# Editing an antibody Fv against an S1 motif domain

The target is the S1 motif domain of polyribonucleotide nucleotidyltransferase from Lactococcus lactis subsp. lactis.

Target sequence: GEIYDAKVVRIESFGAFVNLFGKQDAMVHISEMAWARTENVEDVVKLGDTVKVKIMKIDDKGRVDASMR

Starting Fv, with VH and VL each numbered sequentially: VH: QVQLVQSGAEVKKPGSSVKVSCKASGYKFEYSETSWVRQAPGQGLEYLGIINIYNGEINYNEKFKGRVTITADKSTSTAYMELSSLRSEDTAVYYCARPEYTKGGGGGVMEVWGQGTMVTVSS VL: DVVMTQSPLSLPVTLGQPASISCRSSQSVLHSNGYNYLYWFQQRPGQSPRRLIYKASNRDSGVPDRFSGSGSGTDFTLKISRVEAEDVGVYYCMQSLQYPLTFGQGTKLEIK

The predicted pose of the binder on its target:
């Protein structure tokens, strides 16, 4: 639930992967990029952008989901 | 490459229900969404609703709220639309559609469509 | 609901000639991110709809370059520069900015 600054390191059509400070990456799903509907990930973010994210979920394998909403 | 394969045609009596399936292949189903659209014979396209499979959120067209139920099963990569209390005016082809979410796809809503499922409501 | 109004509803065209279809929305479909959430679909006889144009002016992969979309806000146009026999079908505009998603009535393109 904490808010972090994160750098966009990879873009997919369904979301963006962001590097949290250190070695952890998180995925921001396209539905979590804004309160209004987002049609393409690149409408909101570009590679190298710094964005604020909140951690939503960490699964047992250490995969992290985050939100920009 | 994404494919959407829908269940077969159905003939139903008024007052009954129908459940149409839409099986997705060749992509990450759990990160996607599925829209449902119908088309009565000789008529235009009509939105029924959309499910965000990633977070489970659903929007229903309020014209059909209470009669349409949309679900998804991640384990089988299948979305479902159920229409209850059928009337003759519900006779239509029912379509599922979704974003492609692959390299080279444009993204956005209703990029890939199923083959359609004819539902005939007849006495 | 955002009402999408197409004109004409019936469009007979001579092979090789241009065709133009208008779509107007009752409210702007321009998102604050600068994009128009406006789509065009083609439905050939007996087939499922096929998306042609996304975000008003971008062709989907595999769509011939004789198709182009333009417009912004409330007024949009689909153009076919030289109509071919395979273009016969019904064309729909659709907006995705606001729920419910809404389609135009359709424009039936026929070869005369």
């Amino acid at each position: 639930g904490e808010i972090y600054d994160a750098k966009v390191v990879r873009i997919e059509s369904f979301g963006a992967f962001v590097n949290l400070f250190g070695k952890q990456d998180a995925m921001v799903h396209i539905s979590e990029m804004a309160w209004a509907r987002t049609e393409n990930v690149e409408d909101v973010v570009k590679l190298g952008d710094t964005v604020k994210v909140k951690i939503m979920k960490i699964d047992d394998k250490g995969r992290v989901d985050a939100s920009m909403r | 490459q994404v494919q959407l394969v829908q269940s077969g045609a159905e003939v139903k009596k008024p007052g009954s229900s129908v459940k149409v399936s839409c099986k997705a292949s060749g992509y990450k189903f759990e990160y996607s969404e599925t829209s449902w659209v119908r088309q009565a014979p000789g008529q235009g396209l009509e939105y029924l609703g959309i499910i965000n499979i990633y977070n489970g959120e659903i929007n229903y067209n309020e014209k059909f709220k209470g009669r349409v139920t949309i679900t998804a099963d991640k384990s089988t990569s299948t979305a479902y639309m159920e229409l209850s209390s059928l009337r003759s005016e519900d006779t239509a082809v029912y379509y599922c559609a979704r974003p492609e979410y692959t390299k080279g796809g444009g993204g956005g809503v209703m990029e890939v469509w199923g083959q359609g499922t004819m539902v005939t409501v007849s006495s | 609901d955002v009402v999408m109004t197409q004109s004409p509803l019936s469009l007979p065209v001579t092979l090789g000639q241009p065709a133009s279809i208008s779509c107007r929305s009752s409210q702007s479909v321009l998102h604050s991110n600068g994009y128009n959430y406006l789509y065009w679909f083609q439905q050939r006889p007996g087939q499922s709809p096929r998306r042609l144009i996304y975000k008003a002016s971008n062709r989907d992969s595999g769509v011939p370059d004789r198709f182009s979309g333009s417009g912004s806000g409330t007024d949009f146009t689909l153009k076919i520069s030289r109509v071919e026999a395979e273009d016969v079908g019904v064309y729909y505009c659709m907006q995705s900015l606001q729920y419910p998603l809404t389609f135009g009535q359709g424009t039936k393109l026929e070869i005369k």

All structures and outcomes here are computed predictions, and none has been measured.

## VH V109→G and VL H31→N

Q: VH V109 in CDR-H3 makes a backbone hydrogen bond to target E39, and VL H31 in CDR-L1 rests against target A36. What happens with glycine and asparagine in their places?

A: The variant is predicted to bind more weakly, so the starting design remains the reference, the best so far. No reliable pose emerges, so contacts cannot explain the loss.

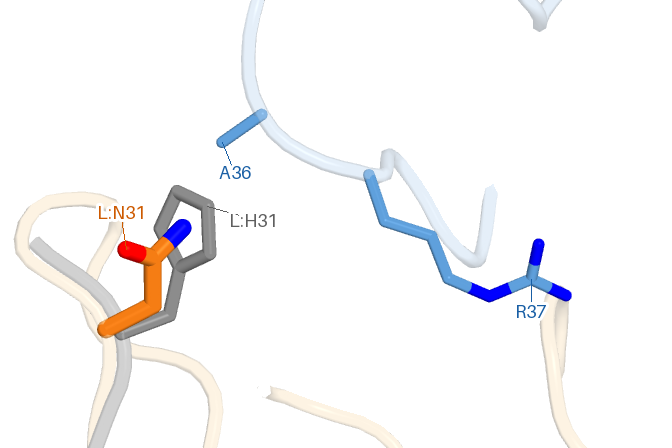
VL H31→N near target A36 and R37, overlaid on the earlier pose, with the old side chain gray, the new one orange and the target blue. In every panel, a dashed line is a polar contact in that particular model; the text counts only contacts that most of the models share.

## VH Y31→T and VL Y37→T

Q: VH Y31 in CDR-H1 lies against target F14, M27 and H29, while VL Y37 in CDR-L1 meets target R37 and E39. How does threonine fare at both?

A: Predicted binding is weaker. VH T31 keeps only a backbone hydrogen bond to target H29, and VL T37 touches only target E39. Threonine probably covers too little of the surface that the rings reach.

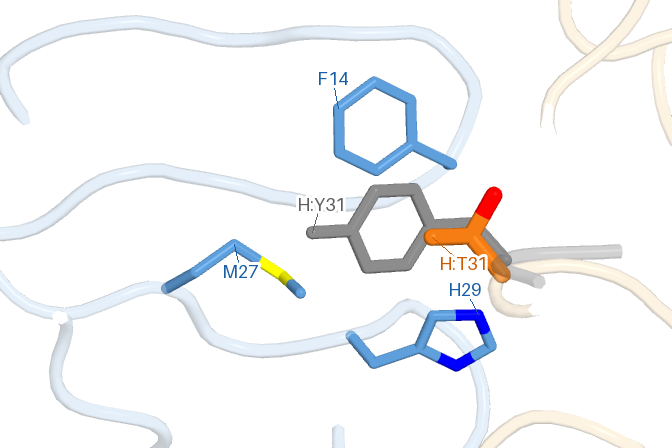
VH Y31→T beside target F14, M27 and H29.

## VH G106→K, VL N33→L and VL Y35→F

Q: The backbone of VH G106 in CDR-H3 bonds to target N40. In CDR-L1, VL N33 grazes target D43 and VL Y35 leans on it. What do lysine, leucine and phenylalanine bring?

A: This variant is predicted to bind more tightly and becomes the reference. VL L33 reaches target V44, while VH K106 and VL F35 preserve their predecessors' contacts. Nearby, VH V109 settles against target R37 and E39. Added nonpolar contact may explain the gain, though no edit is isolated.

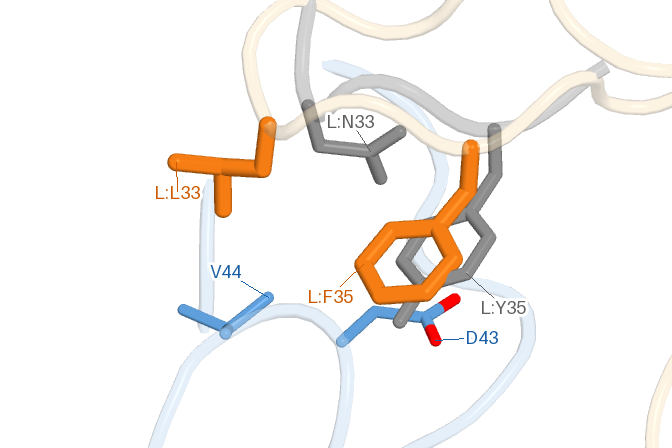
VL Y35→F and VL N33→L with target D43 and V44.

## VH G107→E and VL S96→A

Q: VH G107 skims target E39 and N40, and VL S96 in CDR-L3 hydrogen-bonds to that same E39. What if they become glutamate and alanine?

A: The model has this variant binding much more weakly. VL A96 loses the bond, and VH G108 loses its backbone pairing with target E39. The new acid may be unwelcome beside a target acid, and alanine may be too small to replace a hydrogen bond with packing.

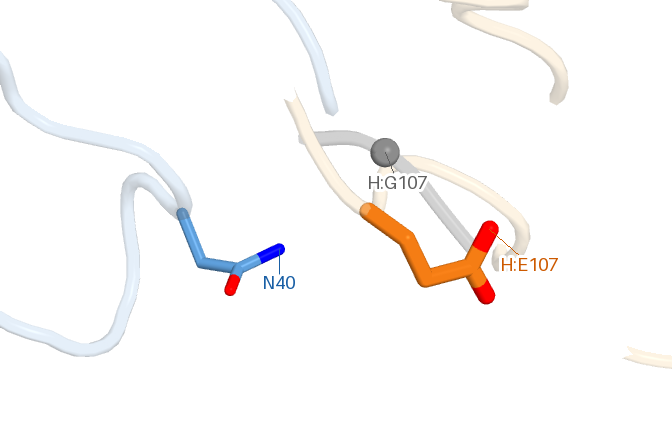
VH G107→E near target N40.

## VH N52→D, VH E100→A and VL H31→N

Q: VH N52 in CDR-H2 hydrogen-bonds to target S31, VH E100 has no lasting partner on the target, and VL H31 brushes target R37. Where do aspartate, alanine and asparagine lead?

A: They lead to weaker predicted binding. VH D52 only grazes target H29 and S31, and VH N55 takes over the bond to the serine. The backbone contacts of CDR-H3 also shift, so the cost could arise in either loop.

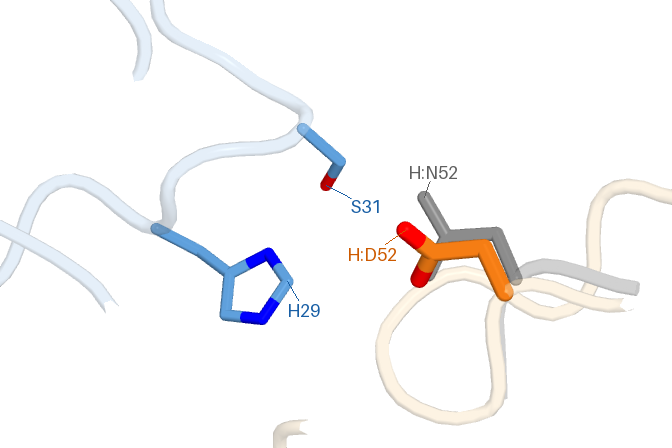
VH N52→D beside target H29 and S31.

## VH E33→D, VH K103→Y and VL L33→N

Q: VH E33 in CDR-H1 forms a salt bridge with target R37, VH K103 makes no persistent contact, and VL L33 touches target V44. What follows from aspartate, tyrosine and a return to asparagine?

A: The Fv is predicted to bind much more weakly, and its placement is uncertain. A shorter acid might reach the arginine less easily, but there are no dependable contacts to confirm that.

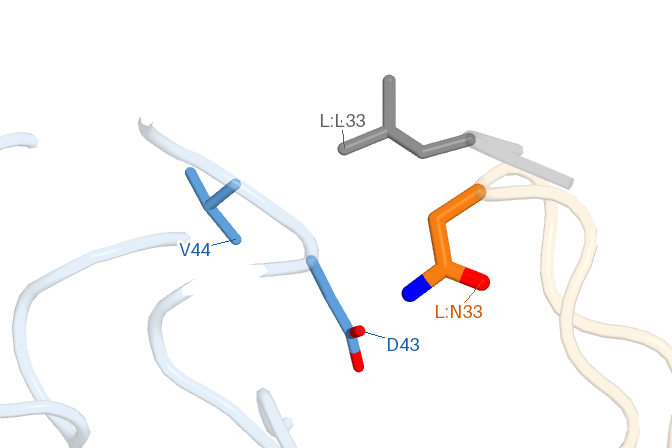
VL L33→N with target D43 and V44.

## VL Y37→K and VL S96→Y

Q: VL Y37 now touches target T38, E39 and D43, and VL S96 bonds to target E39. How do lysine and tyrosine compare?

A: Modelled binding is far weaker. VL K37 forms a salt bridge with target E39 but sits close to the positive target R37, which VL Y96 also contacts. VH V109 loses its packing on both. Repulsion and crowding plausibly outweigh the new ion pair.

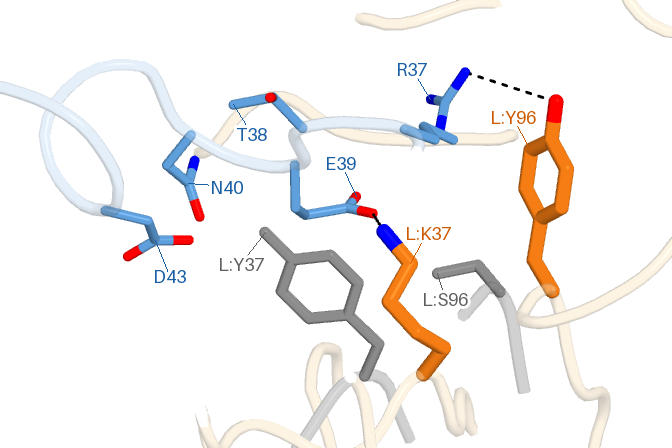
VL Y37→K and VL S96→Y among target R37, T38, E39, N40 and D43.

## VH Y101→V and VH V109→L

Q: In CDR-H3, VH Y101 covers target S13 and F14, while VH V109 fits against target R37 and E39. What comes of shrinking the first and enlarging the second?

A: The result is expected to bind more weakly. VH V101 scarcely reaches target S13, and VH L109 keeps target R37 but loses both packing and backbone bonding to target E39. Either loss could be responsible.

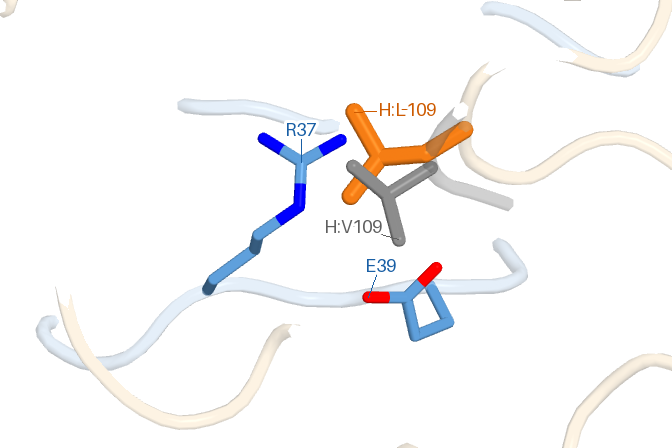
VH V109→L beside target R37 and E39.

## VH G107→L and VH V109→W

Q: VH G107 lightly touches target E39 and N40, and VH V109 sits against target R37 and E39. What does more hydrophobic bulk do here?

A: Predicted binding becomes much weaker, with no trustworthy pose. One possibility is that large side chains keep the CDR-H3 backbone from approaching the target loop.

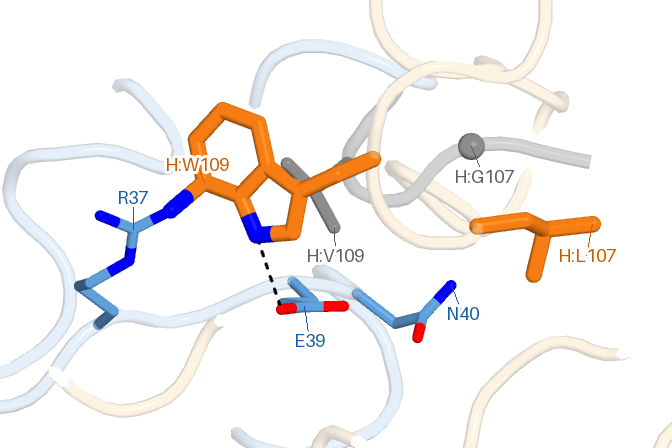
VH V109→W and VH G107→L near target R37, E39 and N40.

## VH K28→F, VH E100→D and VL L101→F

Q: In the reference, VH K28 in CDR-H1, VH E100 in CDR-H3 and VL L101 in CDR-L3 all lack a stable target contact. Do two phenylalanines and a shorter acid change anything?

A: Yes, the variant is predicted to bind more tightly, and all three edits enter the reference. VH F28 meets target F14, and VL F101 lies against target R37, while VH D100 still has no steady partner. Aromatic rings suit both another ring and arginine's flat charged group, so they probably outweigh the losses, which include VL L33's contact with target V44.

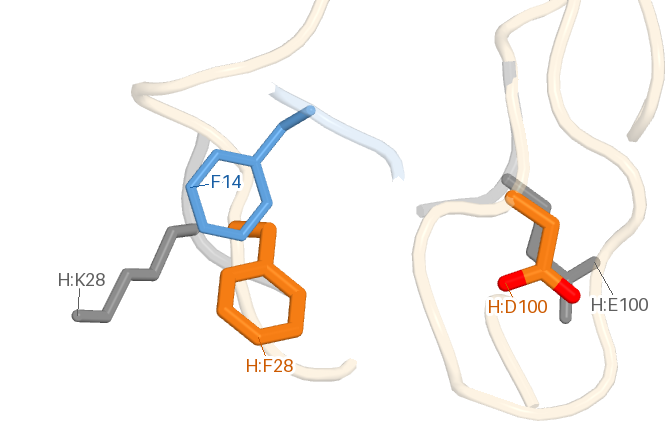
VH K28→F and VH E100→D, shown with target F14.

## VH E33→Y and VL Y37→E

Q: VH E33 pairs with target R37, and VL Y37 bonds to the backbone of target R37 and E39. What if acid and ring trade places?

A: The swap is predicted to bind far more weakly. VH Y33 loses the salt bridge and only brushes target H29, I30 and S31, while VL E37 lies against target E39. Replacing an attraction with a repulsion is the likely cause.

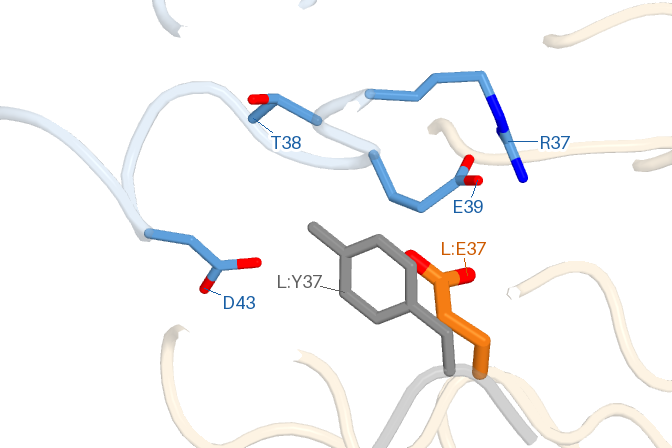
VL Y37→E among target R37, T38, E39 and D43.

## VL H31→T and VL S96→L

Q: VL H31 touches target A36 and bonds to the backbone of target R37, while VL S96 bonds to target E39. What happens with threonine and leucine?

A: Tighter binding is predicted, making this the new reference. VL T31 has no lasting contact, but VL L96 presses against target E39 and VH V109 regains target R37. Closer packing apparently makes up for the lost hydrogen bonds, since even glutamate has a nonpolar stem for leucine to cover.

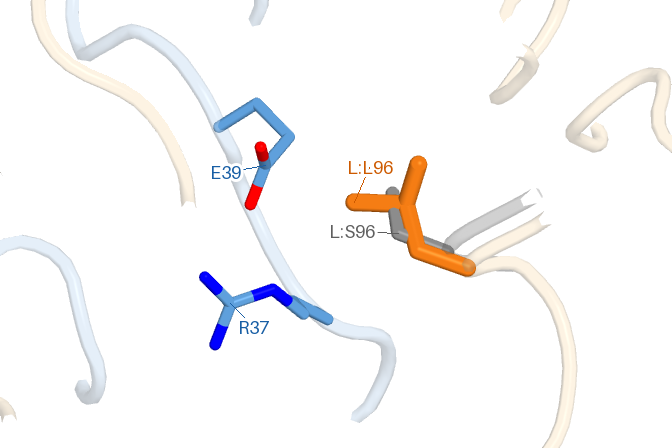
VL S96→L beside target R37 and E39.

## VH N55→L and VH K106→F

Q: VH N55 in CDR-H2 grazes target S31, E32 and R69, and the VH K106 backbone bonds to target N40. How do hydrophobic replacements fare?

A: They give a variant expected to bind much more weakly. VH L55 rests on target S31 and VH F106 keeps the backbone bond, so the contacts do not explain the drop. These polar surroundings may simply suit polar side chains.

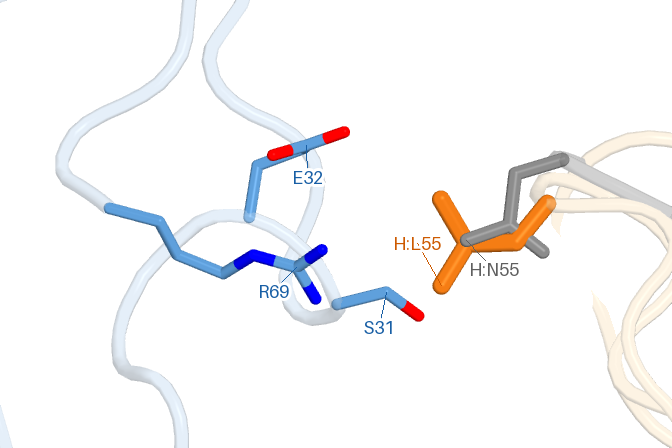
VH N55→L near target S31, E32 and R69.

## VH F28→S and VH Y54→V

Q: VH F28 touches target F14. VH Y54 in CDR-H2 spans target M27, H29 and D65, hydrogen-bonding to the last. What do smaller residues do?

A: Computed binding weakens sharply. VH S28 loses its contact, and VH V54 retains only target H29. A new salt bridge between VH E57 and target R69 seems unable to repay the lost aromatic surface.

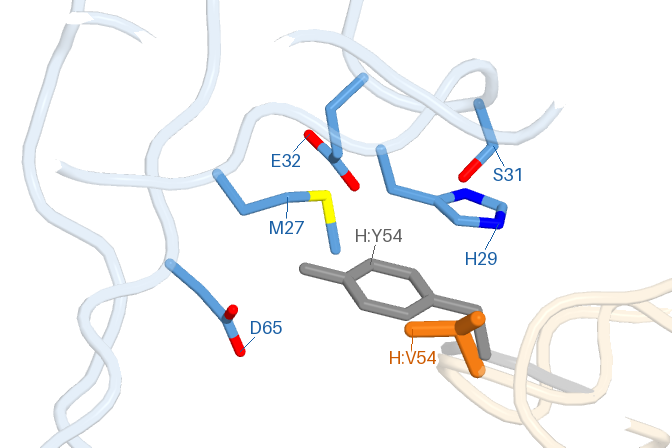
VH Y54→V with target M27, H29, S31, E32 and D65.

## VH Y31→S, VH Y101→T and VL K55→N

Q: VH Y31 contacts target F14, M27, H29 and R63, and VH Y101 covers target S13 and F14. VL K55 in CDR-L2 bonds to target N40 and pairs with target D43. What if all become small and neutral?

A: The variant is predicted to bind much more weakly and cannot be placed with confidence. Removing rings and a charge together probably undermines both target patches, though their shares are unknown.

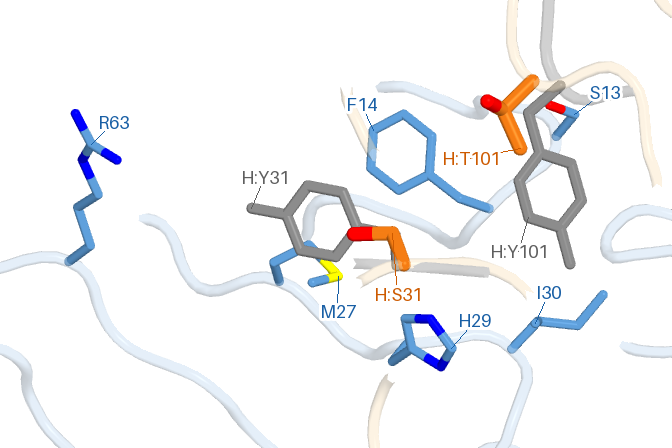
VH Y31→S and VH Y101→T near target S13, F14, M27, H29 and R63.

## VH Y54→S, VH K106→M and VH V109→W

Q: VH Y54 covers target M27, H29 and D65, VH K106 bonds to target N40, and VH V109 meets target R37 and E39. What results from serine, methionine and tryptophan?

A: Far weaker binding is predicted, without a reliable pose. Both variants carrying VH W109 end this way, which hints at crowding, although losing the tyrosine could also matter.

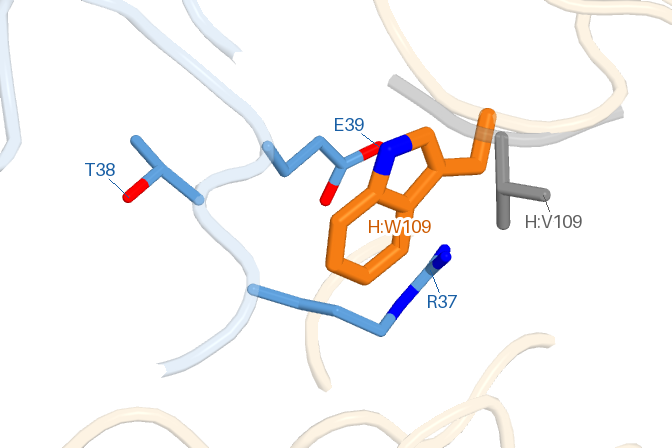
VH V109→W near target R37, T38 and E39.

## VH F28→Y, VH E33→D and VH Y54→F

Q: VH F28 touches target F14, VH E33 pairs with target R37, and VH Y54 bonds to target D65. What happens when each becomes a close chemical relative?

A: This Fv is modelled as binding much more weakly. VH Y28 and VH D33 keep their partners, but VH F54 loses target D65, and VH V109 loses its packing. The missing hydroxyl may be costly, and the shorter acid may hold its salt bridge only by shifting its neighbours.

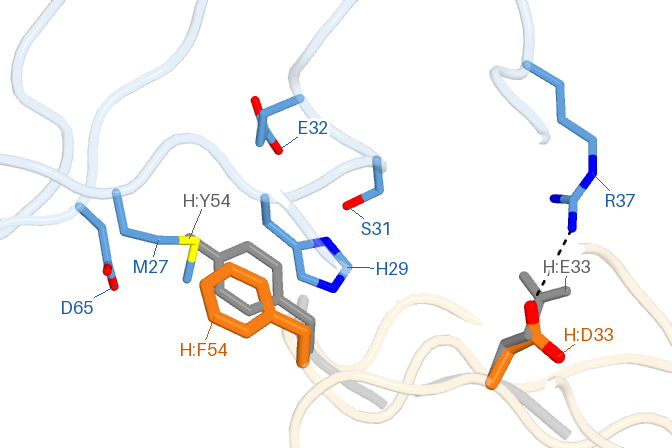
VH Y54→F and VH E33→D with target M27, H29, R37 and D65.

## VH V109→G and VL F35→Y

Q: VH V109 lies against target R37 and E39, and VL F35 against target D43. What follows from removing the valine side chain and restoring the tyrosine?

A: The variant is predicted to bind more weakly, and the reference stands. VL Y35 keeps its contact. VH G109 retains the backbone bond to target E39 but no packing, and VL L96 also stops packing there. The missing valine probably leaves a gap.

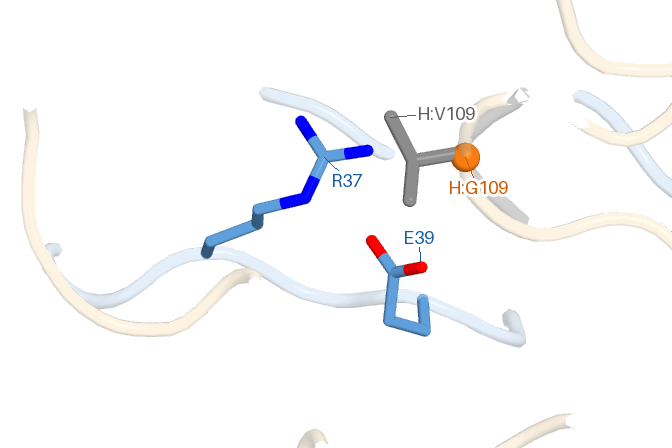
VH V109→G beside target R37 and E39.

## What the predictions favor

The best design carries VH K28→F, E100→D and G106→K, with VL H31→T, N33→L, Y35→F, S96→L and L101→F. It is predicted to bind far more tightly than the start, through a confidently modelled interface.

Its sequence: VH: QVQLVQSGAEVKKPGSSVKVSCKASGYFFEYSETSWVRQAPGQGLEYLGIINIYNGEINYNEKFKGRVTITADKSTSTAYMELSSLRSEDTAVYYCARPDYTKGGKGGVMEVWGQGTMVTVSS VL: DVVMTQSPLSLPVTLGQPASISCRSSQSVLTSLGFNYLYWFQQRPGQSPRRLIYKASNRDSGVPDRFSGSGSGTDFTLKISRVEAEDVGVYYCMQLLQYPFTFGQGTKLEIK

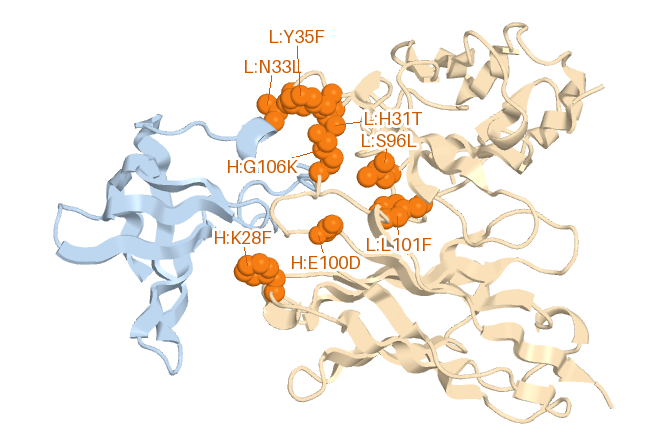
The final complex, with the target pale blue, the binder pale orange and side chains that differ from the start as orange spheres.

Because the edits come in groups, preferences at single positions are inferences. Over target S13, F14, M27 and H29, the predictions favor aromatic rings: VH F28, Y31, Y54 and Y101. Hydrogen bonds border that patch, from VH Y31 to target R63, VH Y54 to target D65 and VH N52 to target S31.

Around target R37 and E39, they favor matched charge and a close fit. VH E33 supplies the salt bridge, VL Y37 and Y39 supply hydrogen bonds, and VH V109, VL L96 and VL F101 supply nonpolar packing. The CDR-H3 backbone bonds to target E39 and N40, while the positive VL K55 pairs with target D43.

The predictions disfavor trimming the contacting tyrosines, replacing VH E33, putting either charge at VL 37, enlarging VH G107, making VH V109 larger or smaller, and turning VH N55 and K106 hydrophobic together.